Mutational analysis of a minibinder against Treponema RuvC

The target is the crossover junction endodeoxyribonuclease RuvC from Treponema: MTFKREAKNNADLTPQRKSSQKRRILGIDPGLASTGWGVIDEVGSRIVHIAHGVIETTNQVEHQVRLLEIYNHILNILREYKPDEASMEALYFAKNVTSGLAVAESRGVITLCLAQNAVPLSEYSPLSIKQCVVGSARAEKKHVQQYVKILLGLTQIPNPNHAADALAVAITHTMNASTVLEFCR

The starting design is a 70-residue minibinder: SMLYAILRRRVRTIKKQKAGELEDEEMYMSDKEIKILIKNLKEFIEENDDIPKRLVKQLKEVIKELEALL

The site centres on a target helix bearing H143, Q146, Y147, K149, I150 and L151. Binder helix 1 meets Y147 and L151, while binder helix 2 lies along I150 and its neighbours. The loop joining these binder helices runs beside a target strand containing R46. All structures and effects described here come from computational prediction, and none is confirmed by experiment.

Each variant is built on the reference, the best design so far, and compared with it. The starting design is the first reference, and mutations always refer to the binder.

1. M29Q/N40A/N48D reduces predicted binding. In the reference, binder N40 on helix 2 hydrogen-bonds to the backbone of target K149 and L154, whereas alanine has no polar group and only grazes them. In the binder loops, D48 keeps a hydrogen bond to target H143 but loses the one to Q146, and Q29 rests on target R46 as methionine does. The lost polar contacts plausibly account for the decline, although no mutation is tested alone.

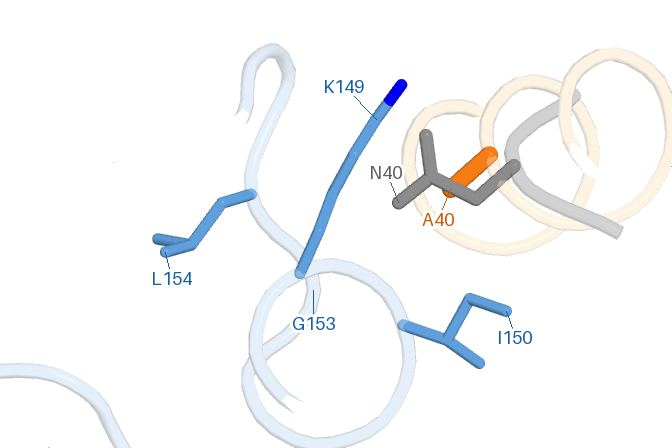
N40A beside target K149, I150, G153 and L154, with the old side chain in gray, the new one in orange and target residues in blue. Throughout, dashed lines are the polar contacts of just the one model drawn; the text follows the consensus of the predictions, so the two can differ.

2. With E25N/K32L/I36N, computed binding goes down sharply. On binder helix 2, I36 lies against target G153, and asparagine replaces this nonpolar contact with a hydrogen bond to the glycine backbone. Binder N40 also loses its bond to target K149. N25 in the binder loop reaches target Q21, and position 32 makes no lasting contact with either side chain. Poorer packing over the glycine may contribute, but these modest changes do not readily explain so large a loss.

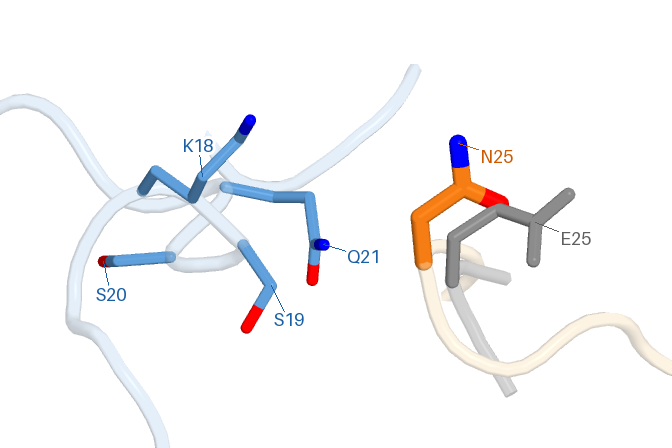
E25N with target K18, S19, S20 and Q21.

3. R9T/E25D/E26Y leaves predicted binding essentially unchanged. In the binder loop, Y26 gains contact with target K22 and V43, while M27 loses target V43 and V48 and D25 has no stable partner. On helix 1, threonine at position 9 only brushes target S45, as arginine does. The loop appears to exchange contacts without net benefit, and the mutations are not retained.

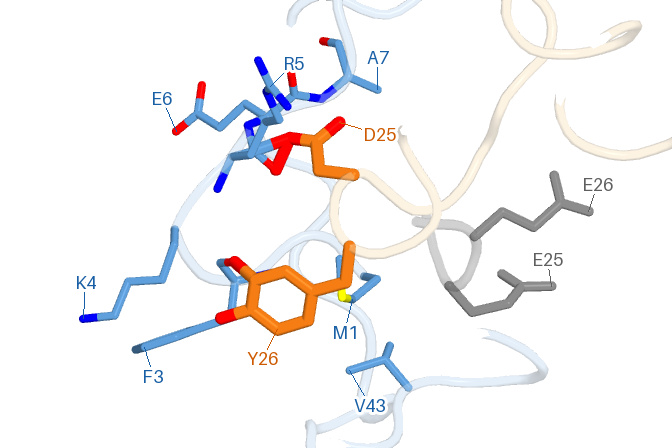
E26Y and E25D with target V43 and N-terminal residues including F3 and R5, the old binder superposed on the new pose.

4. The variant E43R/N48H/D50F strongly underperforms in silico. It cannot be placed reliably on the target, so only the former contacts are known. Binder E43 forms a salt bridge with target K149, which arginine would be expected to repel. In the loop after helix 2, binder N48 hydrogen-bonds to target H143 and Q146, and binder D50 sits near the like-charged target E140. Any benefit from removing that repulsion seems to be outweighed.

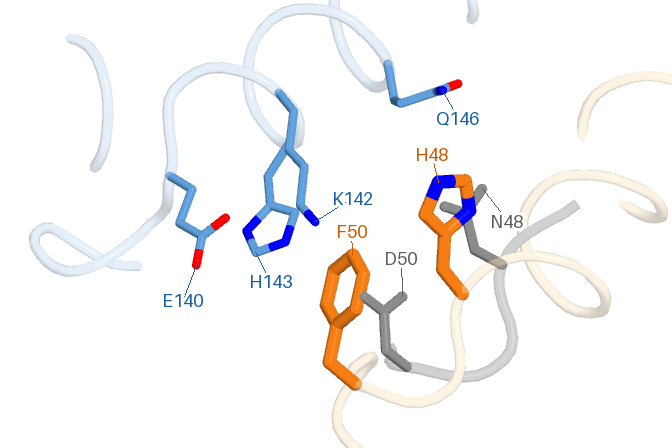
N48H and D50F near target E140, K142, H143 and Q146.

5. Predicted affinity decreases greatly for N40W/F44S/N48Y, and the modelled complex is too uncertain to assign new contacts. In the reference, binder F44 on helix 2 covers target Q146, Y147 and I150, a surface that serine is too small to span. The other mutations put bulky rings where binder asparagines make short-range hydrogen bonds. Both lost packing and crowding are reasonable explanations, but they cannot be separated.

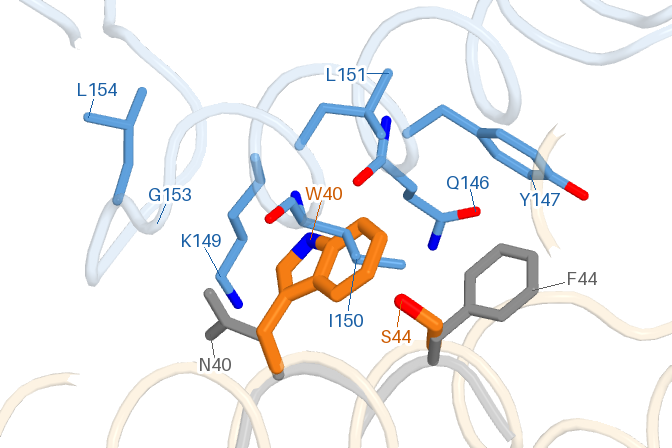
N40W and F44S with target Q146, Y147, K149, I150 and L154, the variant superposed on the earlier pose.

6. E26L/M27Y performs about as well as the reference in silico and is set aside. Binder M27 originally touches target P15, V43, R46 and V48. In a shifted pose, Y27 meets target V43 and G44, and L26 adds a contact with V43 that glutamate lacks. This part of the binder loop again seems to accept quite different side chains.

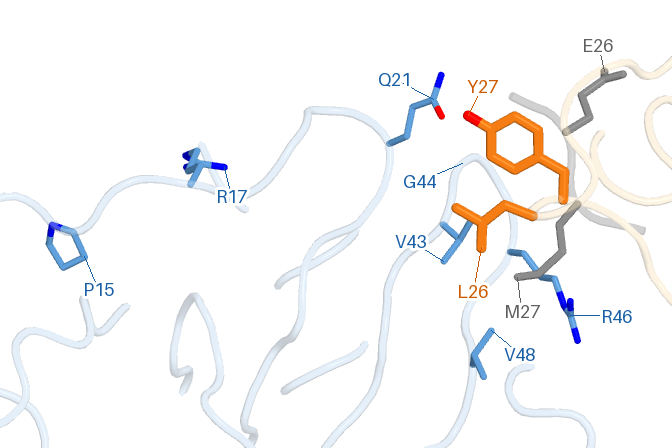
M27Y and E26L among target P15, V43, G44, R46 and V48.

7. R10I/E47S is predicted to bind worse. Binder R10 on helix 1 lies against target L151 and hydrogen-bonds to its backbone, whereas the shorter isoleucine only skims target S45. On helix 2, serine gives up the marginal contact of binder E47 with target Q146, and the binder moves on the target. The cost could come from these contacts or from the lower helix propensity of both new residues, so it cannot be assigned to the arginine bond alone.

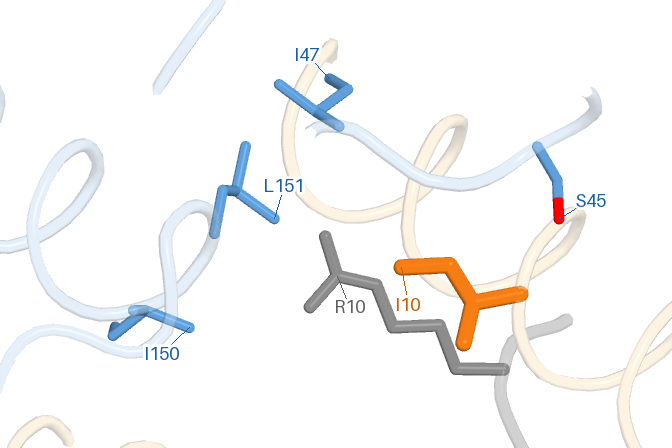
R10I beside target S45, I47, I150 and L151.

8. For E33R/L41K, predicted binding is severely reduced, and no dependable pose emerges. Both positions lie on binder helix 2, where E33 pairs with target R46 and L41 sits against target I150. The variant would bring one arginine toward another and place a charged lysine in a hydrophobic contact. Either change could disrupt the interface.

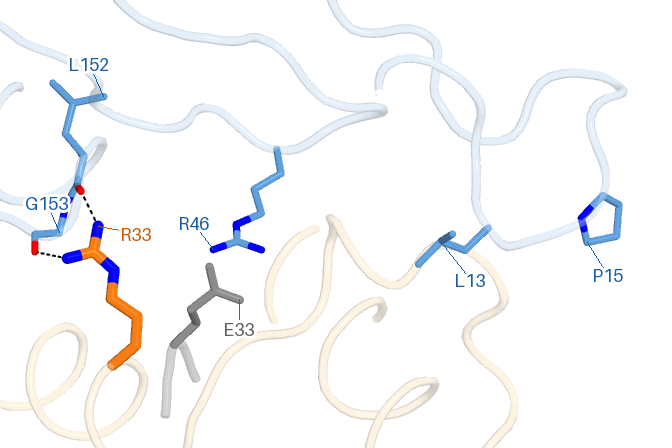
E33R with target L13, P15, R46, L152 and G153.

9. R9K/E25A/L55I has little effect on computed binding, so the reference stands. Lysine at binder position 9 makes fuller contact with target S45, while A25 in the loop and I55 on helix 3 lose faint contacts, the latter with target Y147. These small adjustments at the rim probably alter little buried surface.

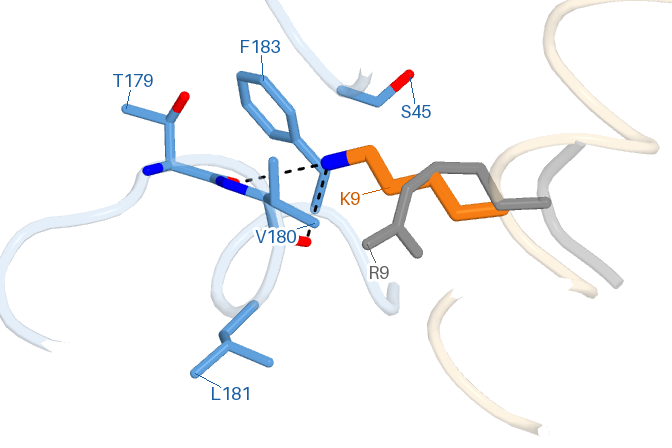
R9K near target S45, T179, V180, L181 and F183.

10. K32E/I36H/N40Q underperforms by a wide margin in silico. On binder helix 2, H36 still meets target G153 and position 32 remains without a partner. Binder Q40 keeps target I150 and the hydrogen bond to the L154 backbone, but no longer engages K149. The pose shifts, separating binder E43 from target K149 and binder M27 from target V48. Together with variants 1 and 2, this suggests that the fit around positions 36 and 40 is sensitive to side-chain size and shape.

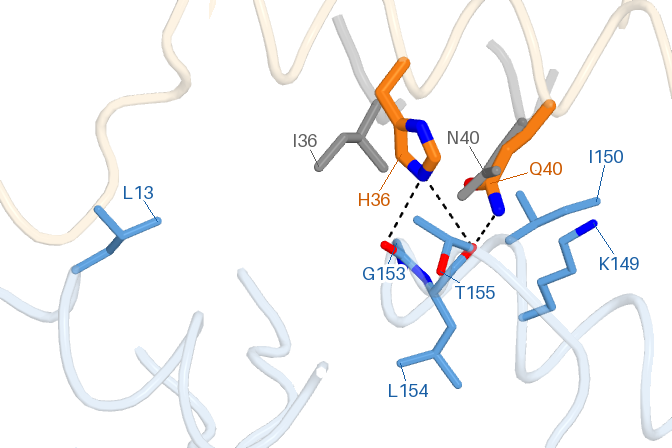
N40Q and I36H beside target K149, I150, G153 and L154.

11. Computed binding goes down with D24K/E26W/L41Y. In the binder loop, W26 spreads over target P15, Q16, R17 and R46, while K24 loses a slight contact with target K18. Binder Y41 still touches target I150, but the pose changes. Helix 1 gains hydrogen bonds to target S45 and the I150 backbone, yet binder M2, R10 and M27 lose their packing against target C132, L151 and V43, respectively. The larger rings may gain contacts at the cost of displacing the rest of the binder.

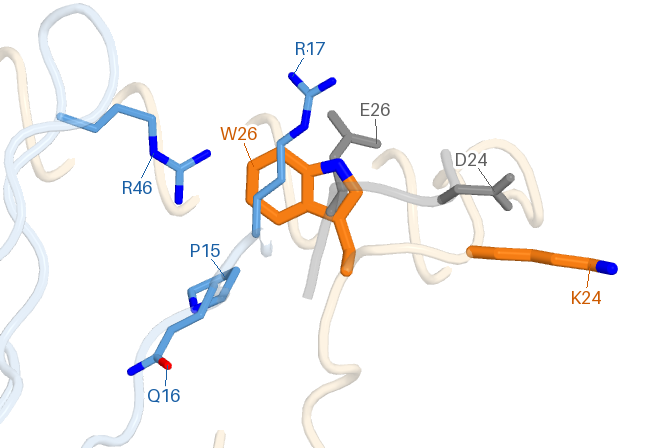
E26W and D24K with target P15, Q16, R17 and R46, the old binder superposed on the new pose.

12. Predicted affinity holds roughly steady for S30N/E43S, which is not carried forward. Serine removes the salt bridge between binder position 43 and target K149, and N30 in the binder loop loses a glancing contact with target D12. Binder Y28 settles against target R46 as binder M27 leaves target V43 and V48. The salt bridge appears dispensable, as solvent-exposed ion pairs often are.

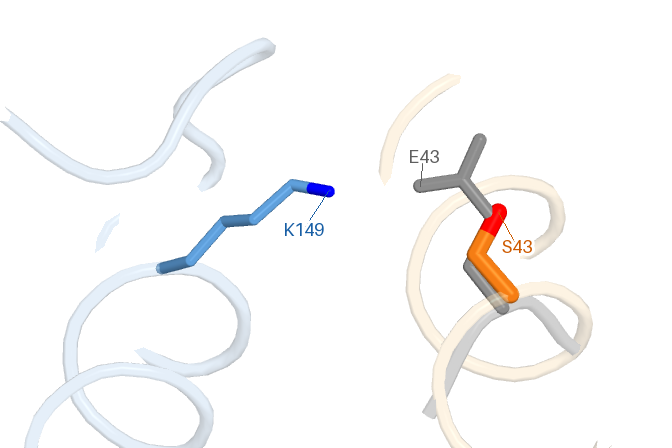
E43S opposite target K149.

13. R10H/D24A/E43S is predicted to bind about as well as the reference, which is kept. None of the new side chains holds a stable target contact, so the bonds from binder R10 to target L151 and from binder E43 to target K149 both disappear. The pose shifts and the loop contacts rearrange as in variant 12. Losing the arginine bond is therefore tolerable here, which points toward isoleucine itself or E47S as the liability in variant 7.

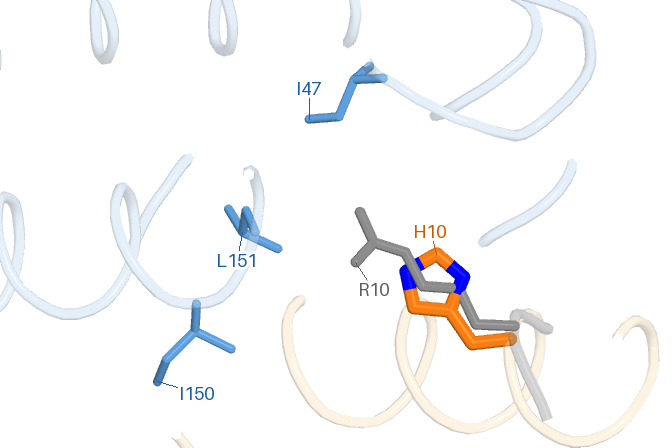
R10H near target I47, I150 and L151.

14. With L3M/D24N/F44Y, predicted binding is improved, and this variant becomes the reference. Binder Y44 preserves the ring contacts with target Q146, Y147 and I150 and adds packing and a hydrogen bond to H143, against which binder N48 now also rests. On helix 1, M3 keeps target Y147 and exchanges L151 for I150, while N24 in the loop lightly touches target V43. The tyrosine hydroxyl is an attractive explanation because it adds a polar partner without sacrificing packing, although its contribution is not isolated.

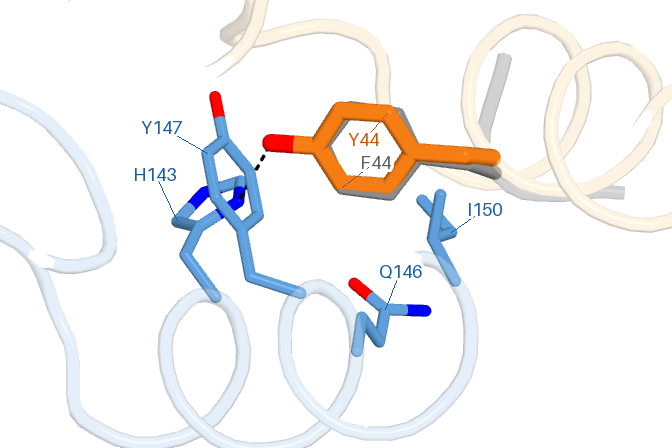
F44Y with target H143, Q146, Y147 and I150.

15. I6L/Y44I/E47D is predicted to bind far worse than the new reference. Binder I44 still touches target Q146, Y147 and I150 but loses H143. Binder M3 and N48 also lose their packing on target I150 and H143, respectively. On helix 1, L6 retains target L151 and M175, while D47 on helix 2 drops a weak contact with target Q146. As in variant 5, the result is consistent with a need for an aromatic ring at position 44, though the accompanying mutations may contribute.

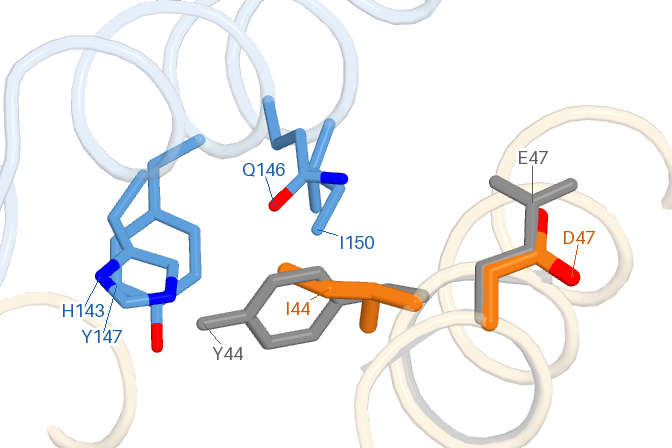
Y44I and E47D beside target H143, Q146, Y147 and I150.

16. Predicted affinity increases with R9Y/M27E, and both mutations are retained. Binder R9 contacts only target S45, whereas Y9 also reaches G44, V180 and F183. Binder E27 keeps the contacts that methionine makes with target V43 and G44. New hydrogen bonds join binder R10 to the target S45 backbone and the binder E26 backbone to target R46, while binder N48 loses its bond to target Q146. An aromatic ring covering hydrophobic V180 and F183 is the likelier source of the gain, but a contribution from E27, near the basic target R46, cannot be excluded.

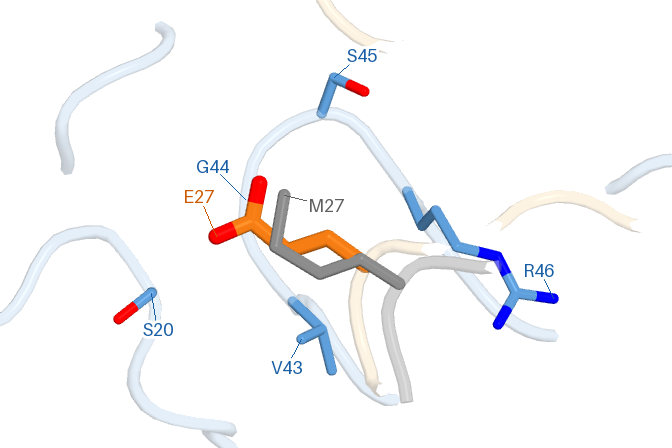
M27E with target S20, V43, G44, S45 and R46.

The best design is variant 16, which carries L3M/R9Y/D24N/M27E/F44Y and far outperforms the starting design in silico, with a confidently predicted interface. Its sequence is: SMMYAILRYRVRTIKKQKAGELENEEEYMSDKEIKILIKNLKEYIEENDDIPKRLVKQLKEVIKELEALL

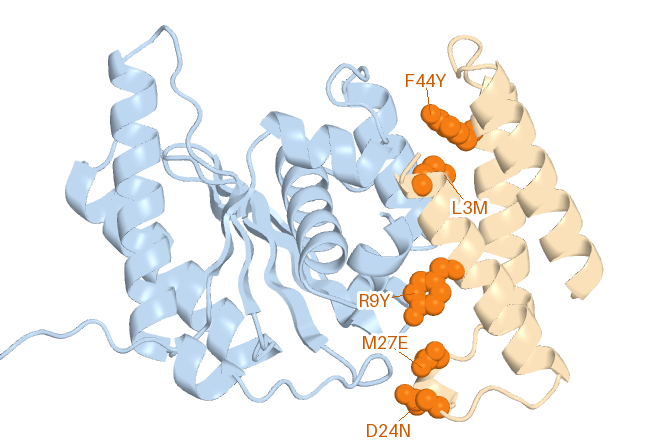
The final complex, with the target in pale blue, the binder in pale orange and side chains that differ from the start as orange spheres.

The predictions favor a binder that covers target Y147, I150 and L151 with nonpolar side chains at positions 3, 6 and 41 and an aromatic ring at 44, preferably a tyrosine able to reach target H143. They also favor tyrosine at binder position 9, extending the interface onto target V180 and F183. On helix 2, the preferred pattern retains isoleucine at 36 against target G153, asparagine at 40 bonded to the target L154 backbone, and an acidic residue at 33 facing target R46. Binder N48 is also worth keeping near target H143, since every variant that replaces it has lower predicted binding. All these preferences are inferred from combined mutations.

Binder positions 26 and 27 accept varied chemistry, and the salt bridge from position 43 appears optional. The predictions disfavor removing the ring at 44, resizing 40, placing polar residues at 36, introducing charge or bulk at 41, and directing positive side chains toward target R46 or K149.